# Redesigning a nanobody against thioredoxin

The target, a thioredoxin from Pseudomonadota: MDYQDNIQEINDNDFNIVVLQSKSPVLVDFWAEWCSPCKSMIPILQDISKKYVKKLKLVKINIEKNAIIQEKYLIRSIPTLLLFFNQNLLGTKIGVSSQKELEFFIDSYLKKL

The starting binder, a 125-residue nanobody: QVQLQESGGGTVQPGGSLKLSCSAAPESFKKFKIAGWFRQAPGQEREFVAGIVISGGSAYYADSVKGRFTISRDNAMNAVYLQMNSVKAEDTAVYYCAATGKYSSLRREKWYDYWGQGTQVTVSS

Here is the predicted structure of the unmutated complex.
């Protein structure tokens, strides 16, 4: 089983329909191939995707290939995670995070829904 | 307050070589996460040439210079270099060094916080 297939890669053109129009909360991972800290989070994000299946959609967007969304949300540093629901940006997590930190971040917003 | 100082520009014959240097004070350089070289020819927009991740030394290049130019850094000297080999007339431009303390896009000038004044490279027959 390839755990890397659980996180959909999206582009600038997909963002509106996949993220903003989603019926579920969406966690968006901003990354790049040269970003070693981003890569260190891959296993953690895969575990989060499995733990929150049916509660949360995880997607990723490569900032070197997708400038429009990076500029719109002023992503000045990667890794950065954005959490969306109902077309609204609920929260931002900047930098490398432990699984425990990410679960706390996600749960604090999901419990309010 | 961060100052990047380019040097090494000048005139070079087609097919020749030139090495550009970019330095900063140690206190500034130690905070950099990425650095890059951009260039601007007369009447053209500034374009990406090469970028480097300071900690690991991973390097990235525009297609137009790939295989001919090499970006490198020397953390002991607080410097970034651009080795230009097999230069062509279209390499004539003002070359700018840029850096930032954040992991943002290597290719896009918008995300670089600090810039040098530029150094002229002229490829003449």
């Amino acid at each position: 089983m390839d755990y890397q297939d659980n996180i959909q890669e999206i582009n600038d053109n997909d963002f509106n329909i996949v993220v903003l129009q989603s019926k579920s909360p969406v966690l968006v991972d901003f990354w790049a191939e040269w970003c070693s800290p981003c890569k260190s989070m891959i296993p953690i994000l895969q575990d989060i995707s499995k733990k929150y299946v049916k509660k949360l959609k995880l997607v990723k967007i490569n900032i070197e290939k997708n400038a429009i969304i990076q500029e719109k949300y002023l992503i000045r540093s990667i890794p950065t995670l954005l959490l969306f629901f109902n077309q609204n940006l609920l929260g931002t997590k900047i930098g490398v995070s432990s699984q425990k930190e990410l679960e706390f971040f996600i749960d604090s917003y999901l419990k309010k829904l | 307050q961060v100052q990047l100082q380019e040097s090494g520009g000048g005139t070079v014959q087609p097919g020749g070589s030139l090495k550009l240097s970019c330095s900063a004070a140690p206190e500034s350089f130690k905070k950099f996460k990425i650095a890059g070289w951009f260039r601007q020819a007369p009447g053209q927009e500034r374009e990406f040439v090469a970028g480097i991740v300071i900690s690991g030394g991973s390097a990235y290049y525009a297609d137009s210079v790939k295989g001919r130019f090499t970006i490198s850094r020397d953390n002991a000297m607080n410097a970034v270099y651009l080795q230009m080999n097999s230069v062509k007339a279209e390499d004539t431009a003002v070359y700018y060094c840029a850096a930032t303390g954040k992991y943002s896009s290597l290719r896009r000038e918008k995300w670089y916080d600090y810039w040098g004044q530029g150094t002229q490279v002229t490829v003449s027959s």

The site combines helical target residues, including Glu64, Ala67, Gln70 and Glu71, with loop residues Trp34 and Leu74 through Ile78. The binder starts with Val53 and Tyr60 of CDR2, and Tyr103 and Leu106 of CDR3, gathered around target Trp34. The remaining contacts all come from CDR3. Residues are numbered sequentially along each chain, and every swap is in the binder.

Nothing here is measured in a lab: the structures and the effect of each variant are all computed.

## 1. Positions 103 and 113

We begin with tryptophan in place of Tyr103 and glutamate in place of Asp113. The predicted effect is negative, and no reliable binding pose emerges. Tyr103 lies against target Trp34 and makes a backbone-to-backbone hydrogen bond with target Ile78, while Asp113 has no steady contact. The larger ring may disturb that fit, though either swap could be responsible.

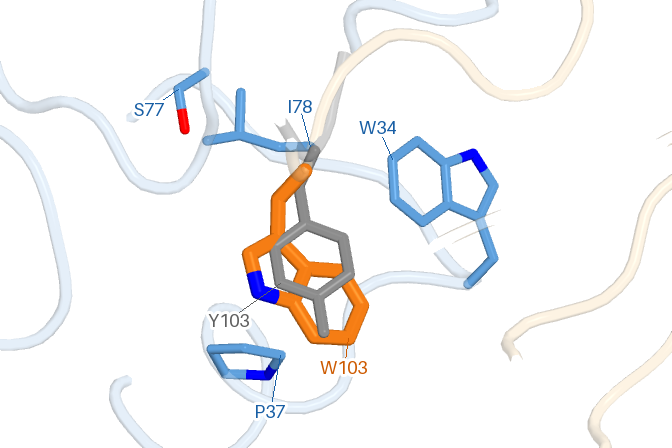
Tryptophan in place of Tyr103 near target Trp34, Pro37 and Ile78, with the old side chain gray, the new one orange and target residues blue. Here and below, any dashes link polar atoms that lie close in one sampled model; the text counts only contacts that most of the models share.

## 2. Positions 58 and 102

Next come glutamate in place of Ser58 and valine in place of Lys102. Predicted affinity rises, making this the best design so far. Lys102 rested against target Arg76, whereas valine settles on target Ser77. Binder Ser104 gains hydrogen bonds to target Gln70 and the Arg76 backbone, and Glu58 just grazes target Ser36. Removing a positive charge beside an arginine plausibly helps, but the swaps are not separated.

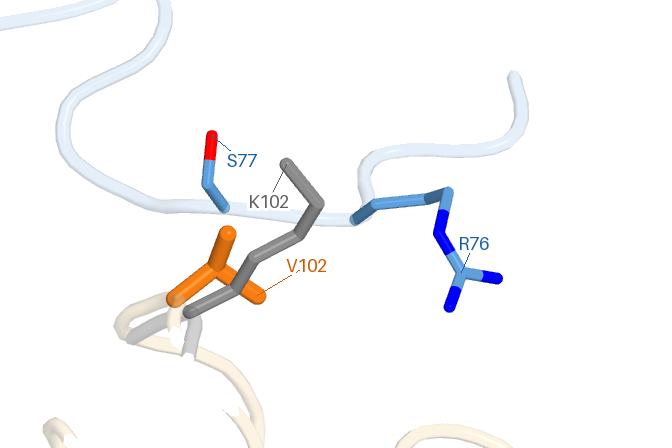
Valine in place of Lys102, beside target Arg76 and Ser77.

## 3. Positions 58, 105 and 107

Now take glycine in place of Glu58, tyrosine in place of Ser105 and methionine in place of Arg107. The calculation strongly disfavors them and yields no dependable pose. Ser105 hydrogen-bonds to target Glu64, and Arg107 lies against that same acid. A bulky ring and an uncharged chain probably make poorer partners for it.

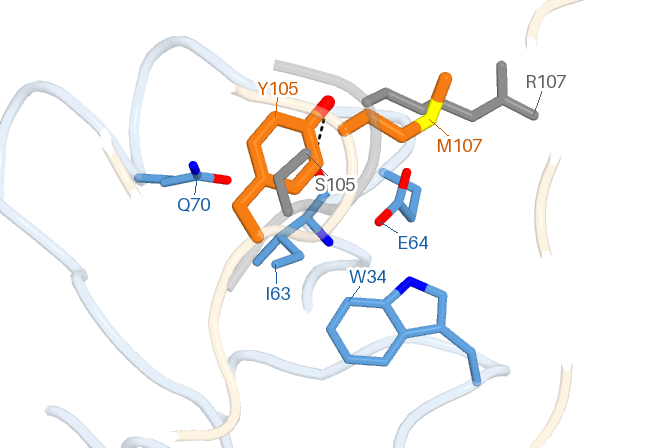
Tyrosine in place of Ser105 and methionine in place of Arg107, near target Ile63, Glu64 and Gln70.

## 4. Positions 60, 105 and 107

This variant has phenylalanine in place of Tyr60 and asparagine in place of both Ser105 and Arg107. It is predicted to be deleterious. Phe60 still meets target Trp34, now joined by binder Ile34. But Asn105 trades target Glu64 for hydrogen bonds to Gln70 and the Ile63 backbone, and Asn107 has no steady partner. Binder Arg108 loses its contacts with target Ile63, Ala67 and Gln70, suggesting that Asn105 competes with it.

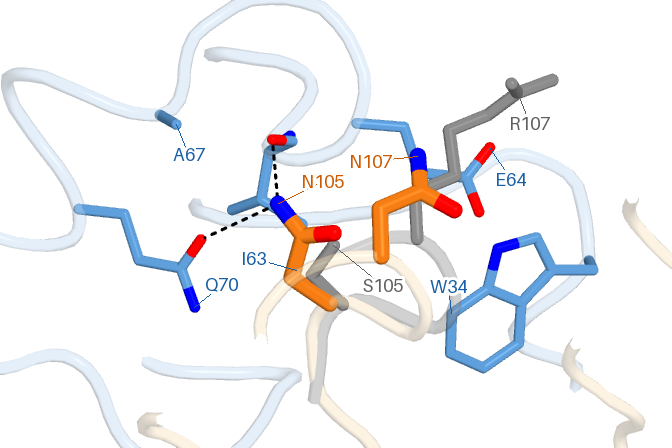
Asparagine in place of Ser105 and Arg107, near target Ile63, Glu64, Ala67 and Gln70.

## 5. Positions 109 and 110

Here we have alanine in place of Glu109 and arginine in place of Lys110. The predicted effect is positive, and both swaps join the best design so far. In the previous best, Lys110 only leans on target Glu71; arginine forms a salt bridge with it. Binder Ile34 also reaches target Trp34. Position 109 has no steady contact either way, though dropping a negative charge near an acidic helix could contribute.

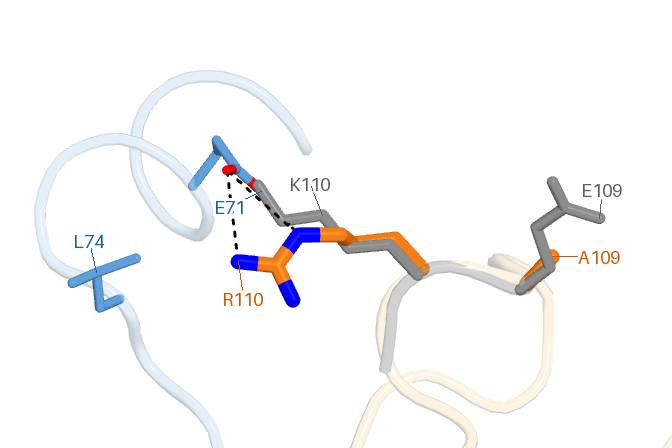
Arginine in place of Lys110 and alanine in place of Glu109, with target Glu71 and Leu74.

## 6. Positions 60, 104 and 108

With leucine in place of Tyr60, arginine in place of Ser104 and leucine in place of Arg108, predicted affinity falls sharply. The model finds no convincing pose. Arg108 hydrogen-bonds to target Gln70 and the backbone of Ile63 and Glu64, which a leucine side chain cannot do. Arginine at 104 may also crowd the spot where serine bonds to the target's Arg76 backbone, and target Trp34 loses an aromatic neighbor.

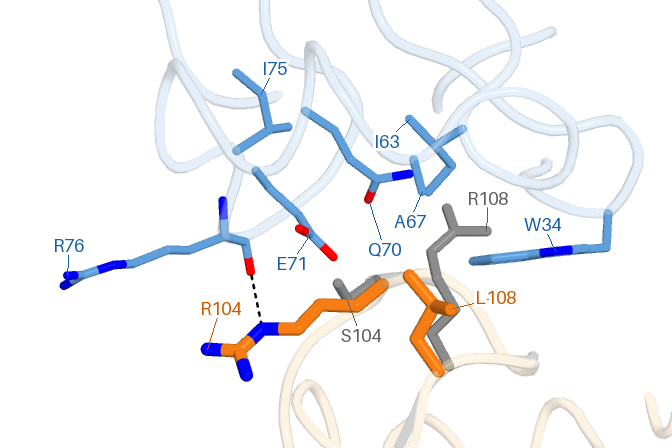
Arginine in place of Ser104 and leucine in place of Arg108, near target Ile63, Ala67, Gln70 and Arg76.

## 7. Positions 103, 107 and 110

Consider arginine in place of Tyr103, with histidine in place of both Arg107 and Arg110. The predicted effect is strongly negative, although many contacts survive. Arg103 keeps the tyrosine's contacts with target Trp34, Pro37 and Ile78, and the histidines hydrogen-bond to target Glu64 and Glu71. However, the salt bridge goes, and binder Ile34, Val102 and Ser104 lose contacts. Mostly neutral histidine may be a weak substitute beside these acids.

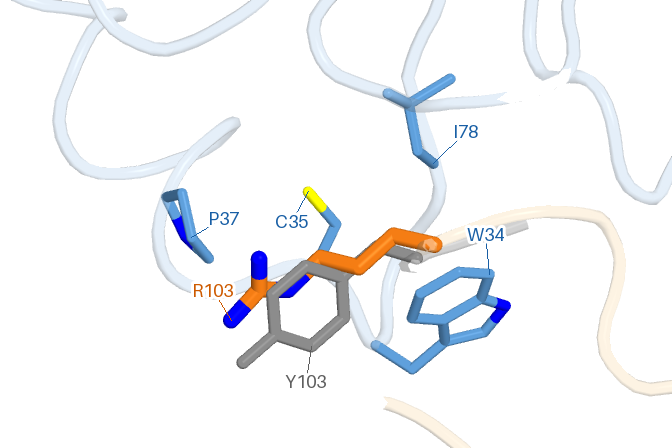
Arginine in place of Tyr103, with target Trp34, Pro37 and Ile78.

## 8. Positions 58 and 105

Asparagine in place of Glu58 comes with leucine in place of Ser105. The pair is heavily disfavored by the calculation, leaving the pose uncertain. Glu58 only brushes target Trp34 and Ser36, so the likelier cause is leucine, which has no hydroxyl to offer target Glu64.

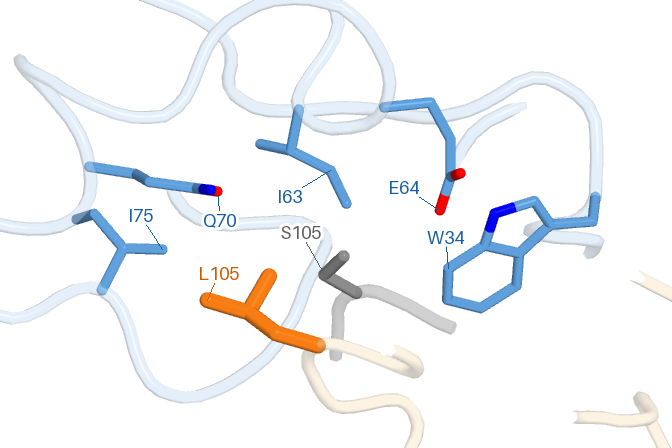
Leucine in place of Ser105, near target Trp34, Ile63, Glu64 and Gln70.

## 9. Positions 34, 102 and 105

These swaps are valine in place of binder Ile34, methionine in place of Val102 and threonine in place of Ser105. Predicted affinity drops steeply. The shorter Val34 hardly reaches target Trp34, and Met102 shifts from target Ser77 to Arg76. Thr105 keeps the hydrogen bond to target Glu64, and binder Arg110 adds packing against target Glu71. Such modest changes do not readily explain so large a loss.

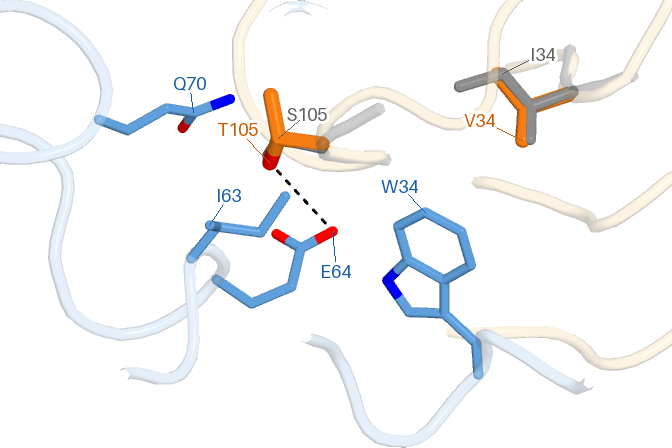
Threonine in place of Ser105 and valine in place of binder Ile34, with target Trp34 and Glu64.

## 10. Positions 103 and 104

We turn to glutamate in place of Tyr103 and tyrosine in place of Ser104. They are predicted to be highly deleterious, and no trustworthy pose results. Glutamate would put a charge against the nonpolar surfaces of target Trp34 and Pro37. Tyrosine may be too large where serine reaches the target's Arg76 backbone.

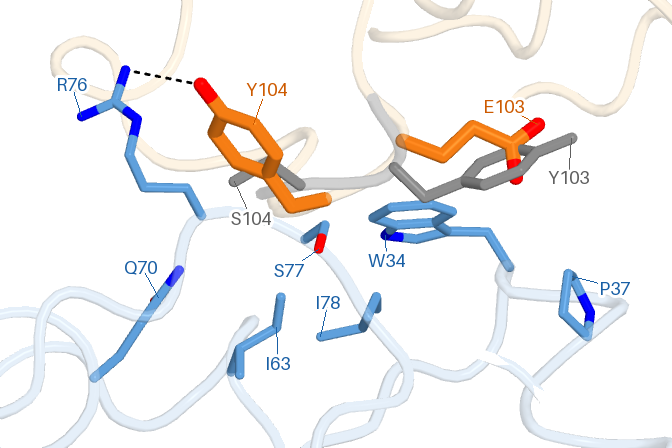
Glutamate in place of Tyr103 and tyrosine in place of Ser104, near target Trp34, Pro37, Arg76 and Ile78.

## 11. Positions 102 and 104

Tyrosine in place of Ser104 returns, now with threonine in place of Val102. The predicted effect is again strongly negative, with the pose unresolved. Threonine is close in shape to the valine resting on target Ser77, so suspicion falls on crowding at 104, though tyrosine is never tested there alone.

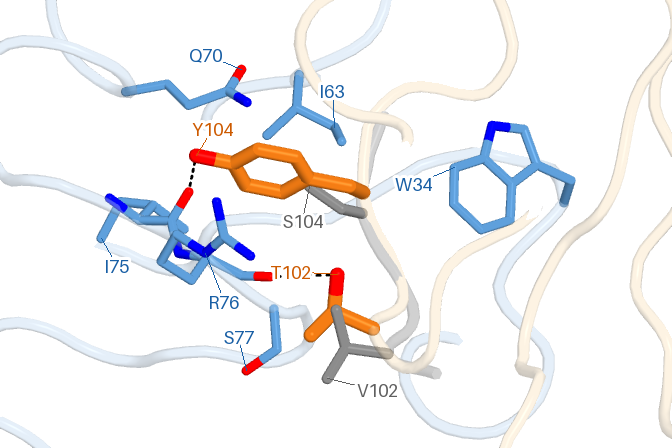
Tyrosine in place of Ser104 and threonine in place of Val102, near target Gln70, Arg76 and Ser77.

## 12. Positions 60, 106 and 111

What about glutamate in place of both Tyr60 and Trp111, plus valine in place of Leu106? Predicted affinity falls a long way, and the model cannot place the binder with confidence. Trp111 spreads across target Gln70, Glu71, Leu74, Ile75 and Arg76. Glutamate would cover less of that patch and might repel Glu71. The other swaps trim the side chains surrounding target Trp34.

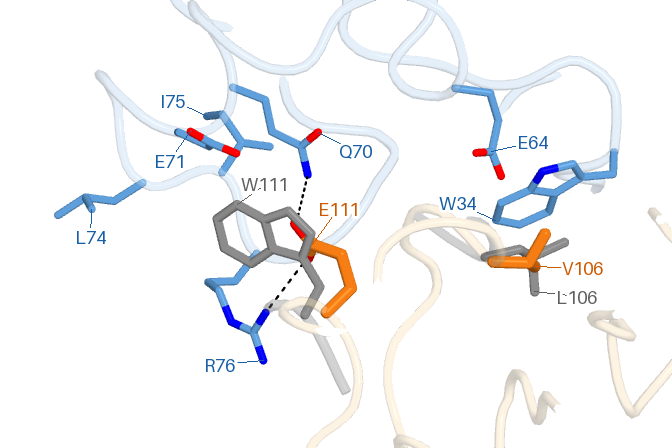
Glutamate in place of Trp111 and valine in place of Leu106, with target Trp34, Glu71, Leu74 and Ile75.

## 13. Positions 104 and 105

Both serines change here, with aspartate in place of Ser104 and arginine in place of Ser105. The calculation strongly disfavors the variant and gives no firm pose. Charge might seem to suit target Arg76 and Glu64, but Ser104 bonds to the arginine's backbone rather than its charged tip. These positions probably have little tolerance for added bulk or charge.

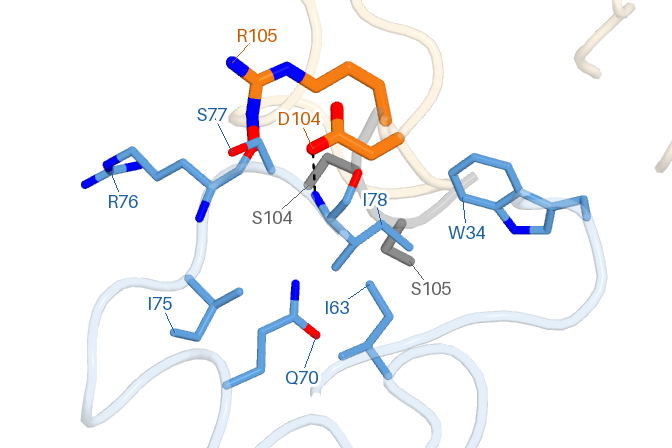
Aspartate in place of Ser104 and arginine in place of Ser105, near target Ile63, Gln70 and Arg76.

## 14. Positions 106, 108 and 113

Next are methionine in place of Leu106, tyrosine in place of Arg108 and threonine in place of Asp113. The predicted effect is negative. Met106 preserves leucine's contacts with target Trp34 and Glu64. Tyr108 holds target Glu64 and Ala67 but loses the hydrogen bonds to Ile63 and Gln70, while Thr113 gives up the salt bridge that Asp113 by now makes with target Arg76. Binder residues 102 to 104 also shed contacts, and gains at Glu58 and Tyr60 apparently cannot compensate.

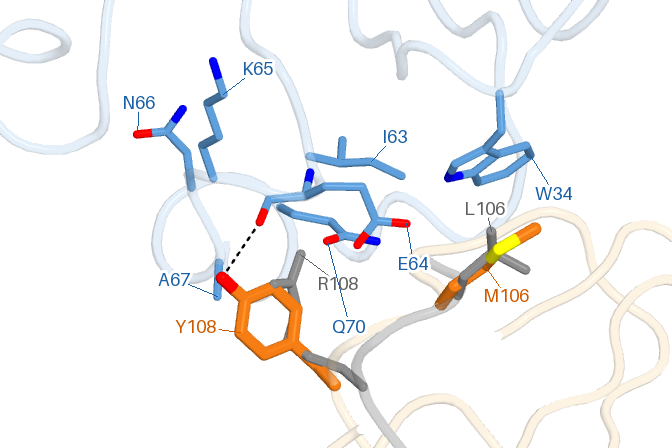
Tyrosine in place of Arg108 and methionine in place of Leu106, with target Trp34, Ile63, Glu64, Ala67 and Gln70.

## 15. Positions 32, 56 and 100

This variant carries leucine in place of Phe32, serine in place of Gly56 and asparagine in place of Thr100. It is predicted to be beneficial and becomes the best design so far. None of these positions steadily touches the target, before or after, so contacts do not explain the gain. An effect on loop shape is one possibility.

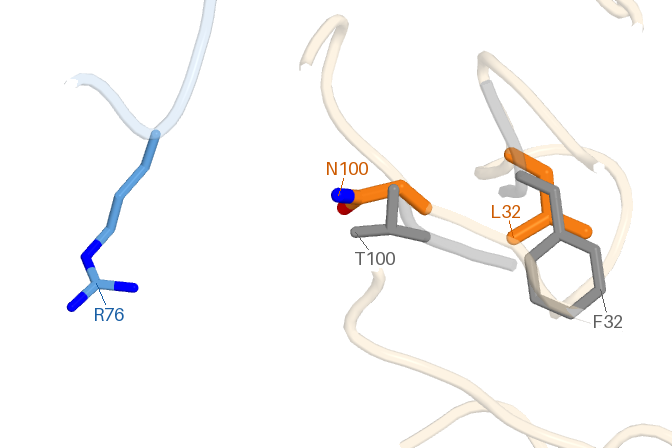
Asparagine in place of Thr100 and leucine in place of Phe32, with target Arg76.

## 16. Positions 106 and 107

Now we try tryptophan in place of Leu106 and asparagine in place of Arg107. Predicted affinity falls sharply, with no credible pose. Leu106 fits against target Trp34 while its backbone bonds to target Glu64, and a much larger ring could upset both contacts. Asparagine also removes the positive charge beside Glu64.

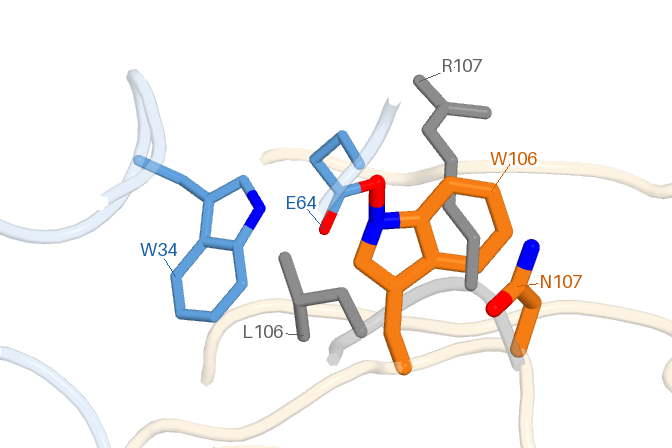
Tryptophan in place of Leu106 and asparagine in place of Arg107, beside target Trp34 and Glu64.

## 17. Positions 54 and 110

Take tryptophan in place of Ile54 and lysine in place of Arg110. The calculation disfavors this pair. Neither residue at 54 makes a steady target contact. Lys110 keeps the salt bridge to target Glu71, packs against it, and avoids arginine's close approach to the like charge of target Arg76. The contacts therefore leave the loss unexplained.

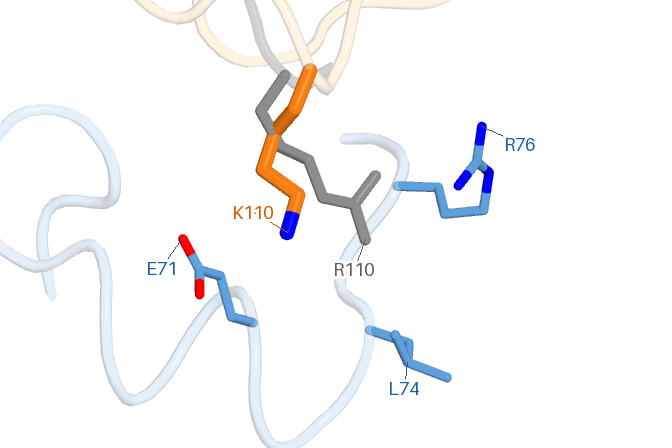
Lysine in place of Arg110, with target Glu71, Leu74 and Arg76.

## The resulting design

The best design overall is variant 15, which carries Leu32, Ser56, Glu58, Asn100, Val102, Ala109 and Arg110. The calculation favors it far above the starting nanobody and models its interface with confidence.

Its sequence: QVQLQESGGGTVQPGGSLKLSCSAAPESFKKLKIAGWFRQAPGQEREFVAGIVISSGEAYYADSVKGRFTISRDNAMNAVYLQMNSVKAEDTAVYYCAANGVYSSLRRARWYDYWGQGTQVTVSS

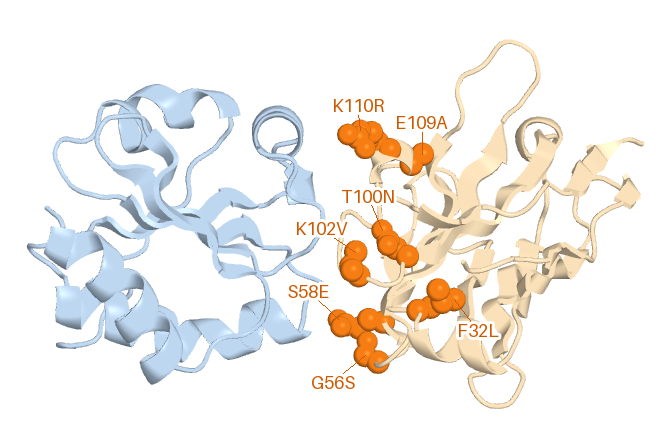
The whole final complex, with the target pale blue, the binder pale orange and side chains that differ from the start as orange spheres.

## What this target wants

Every variant combines swaps, so preferences at single positions are inferences. Around target Trp34, the predictions favor nonpolar and aromatic binder side chains: Val53, Tyr60, Tyr103 and Leu106. Tyr103 also pairs its backbone with target Ile78, and Trp111 supplies a broad ring across target Gln70, Glu71 and Leu74 through Arg76.

Along the target's acidic helical face, the predictions favor arginines: binder Arg107 against Glu64, Arg108 bonding to Gln70 and the nearby backbone, and Arg110 bridging to Glu71. They also favor a compact, uncharged Val102 on target Ser77, and small serines at 104 and 105, hydrogen-bonded to the target's Arg76 backbone and Glu64 respectively.

The changes they disfavor are enlarging either serine, putting charge at the aromatic positions, resizing Leu106 and stripping away the arginines that face the target's helix.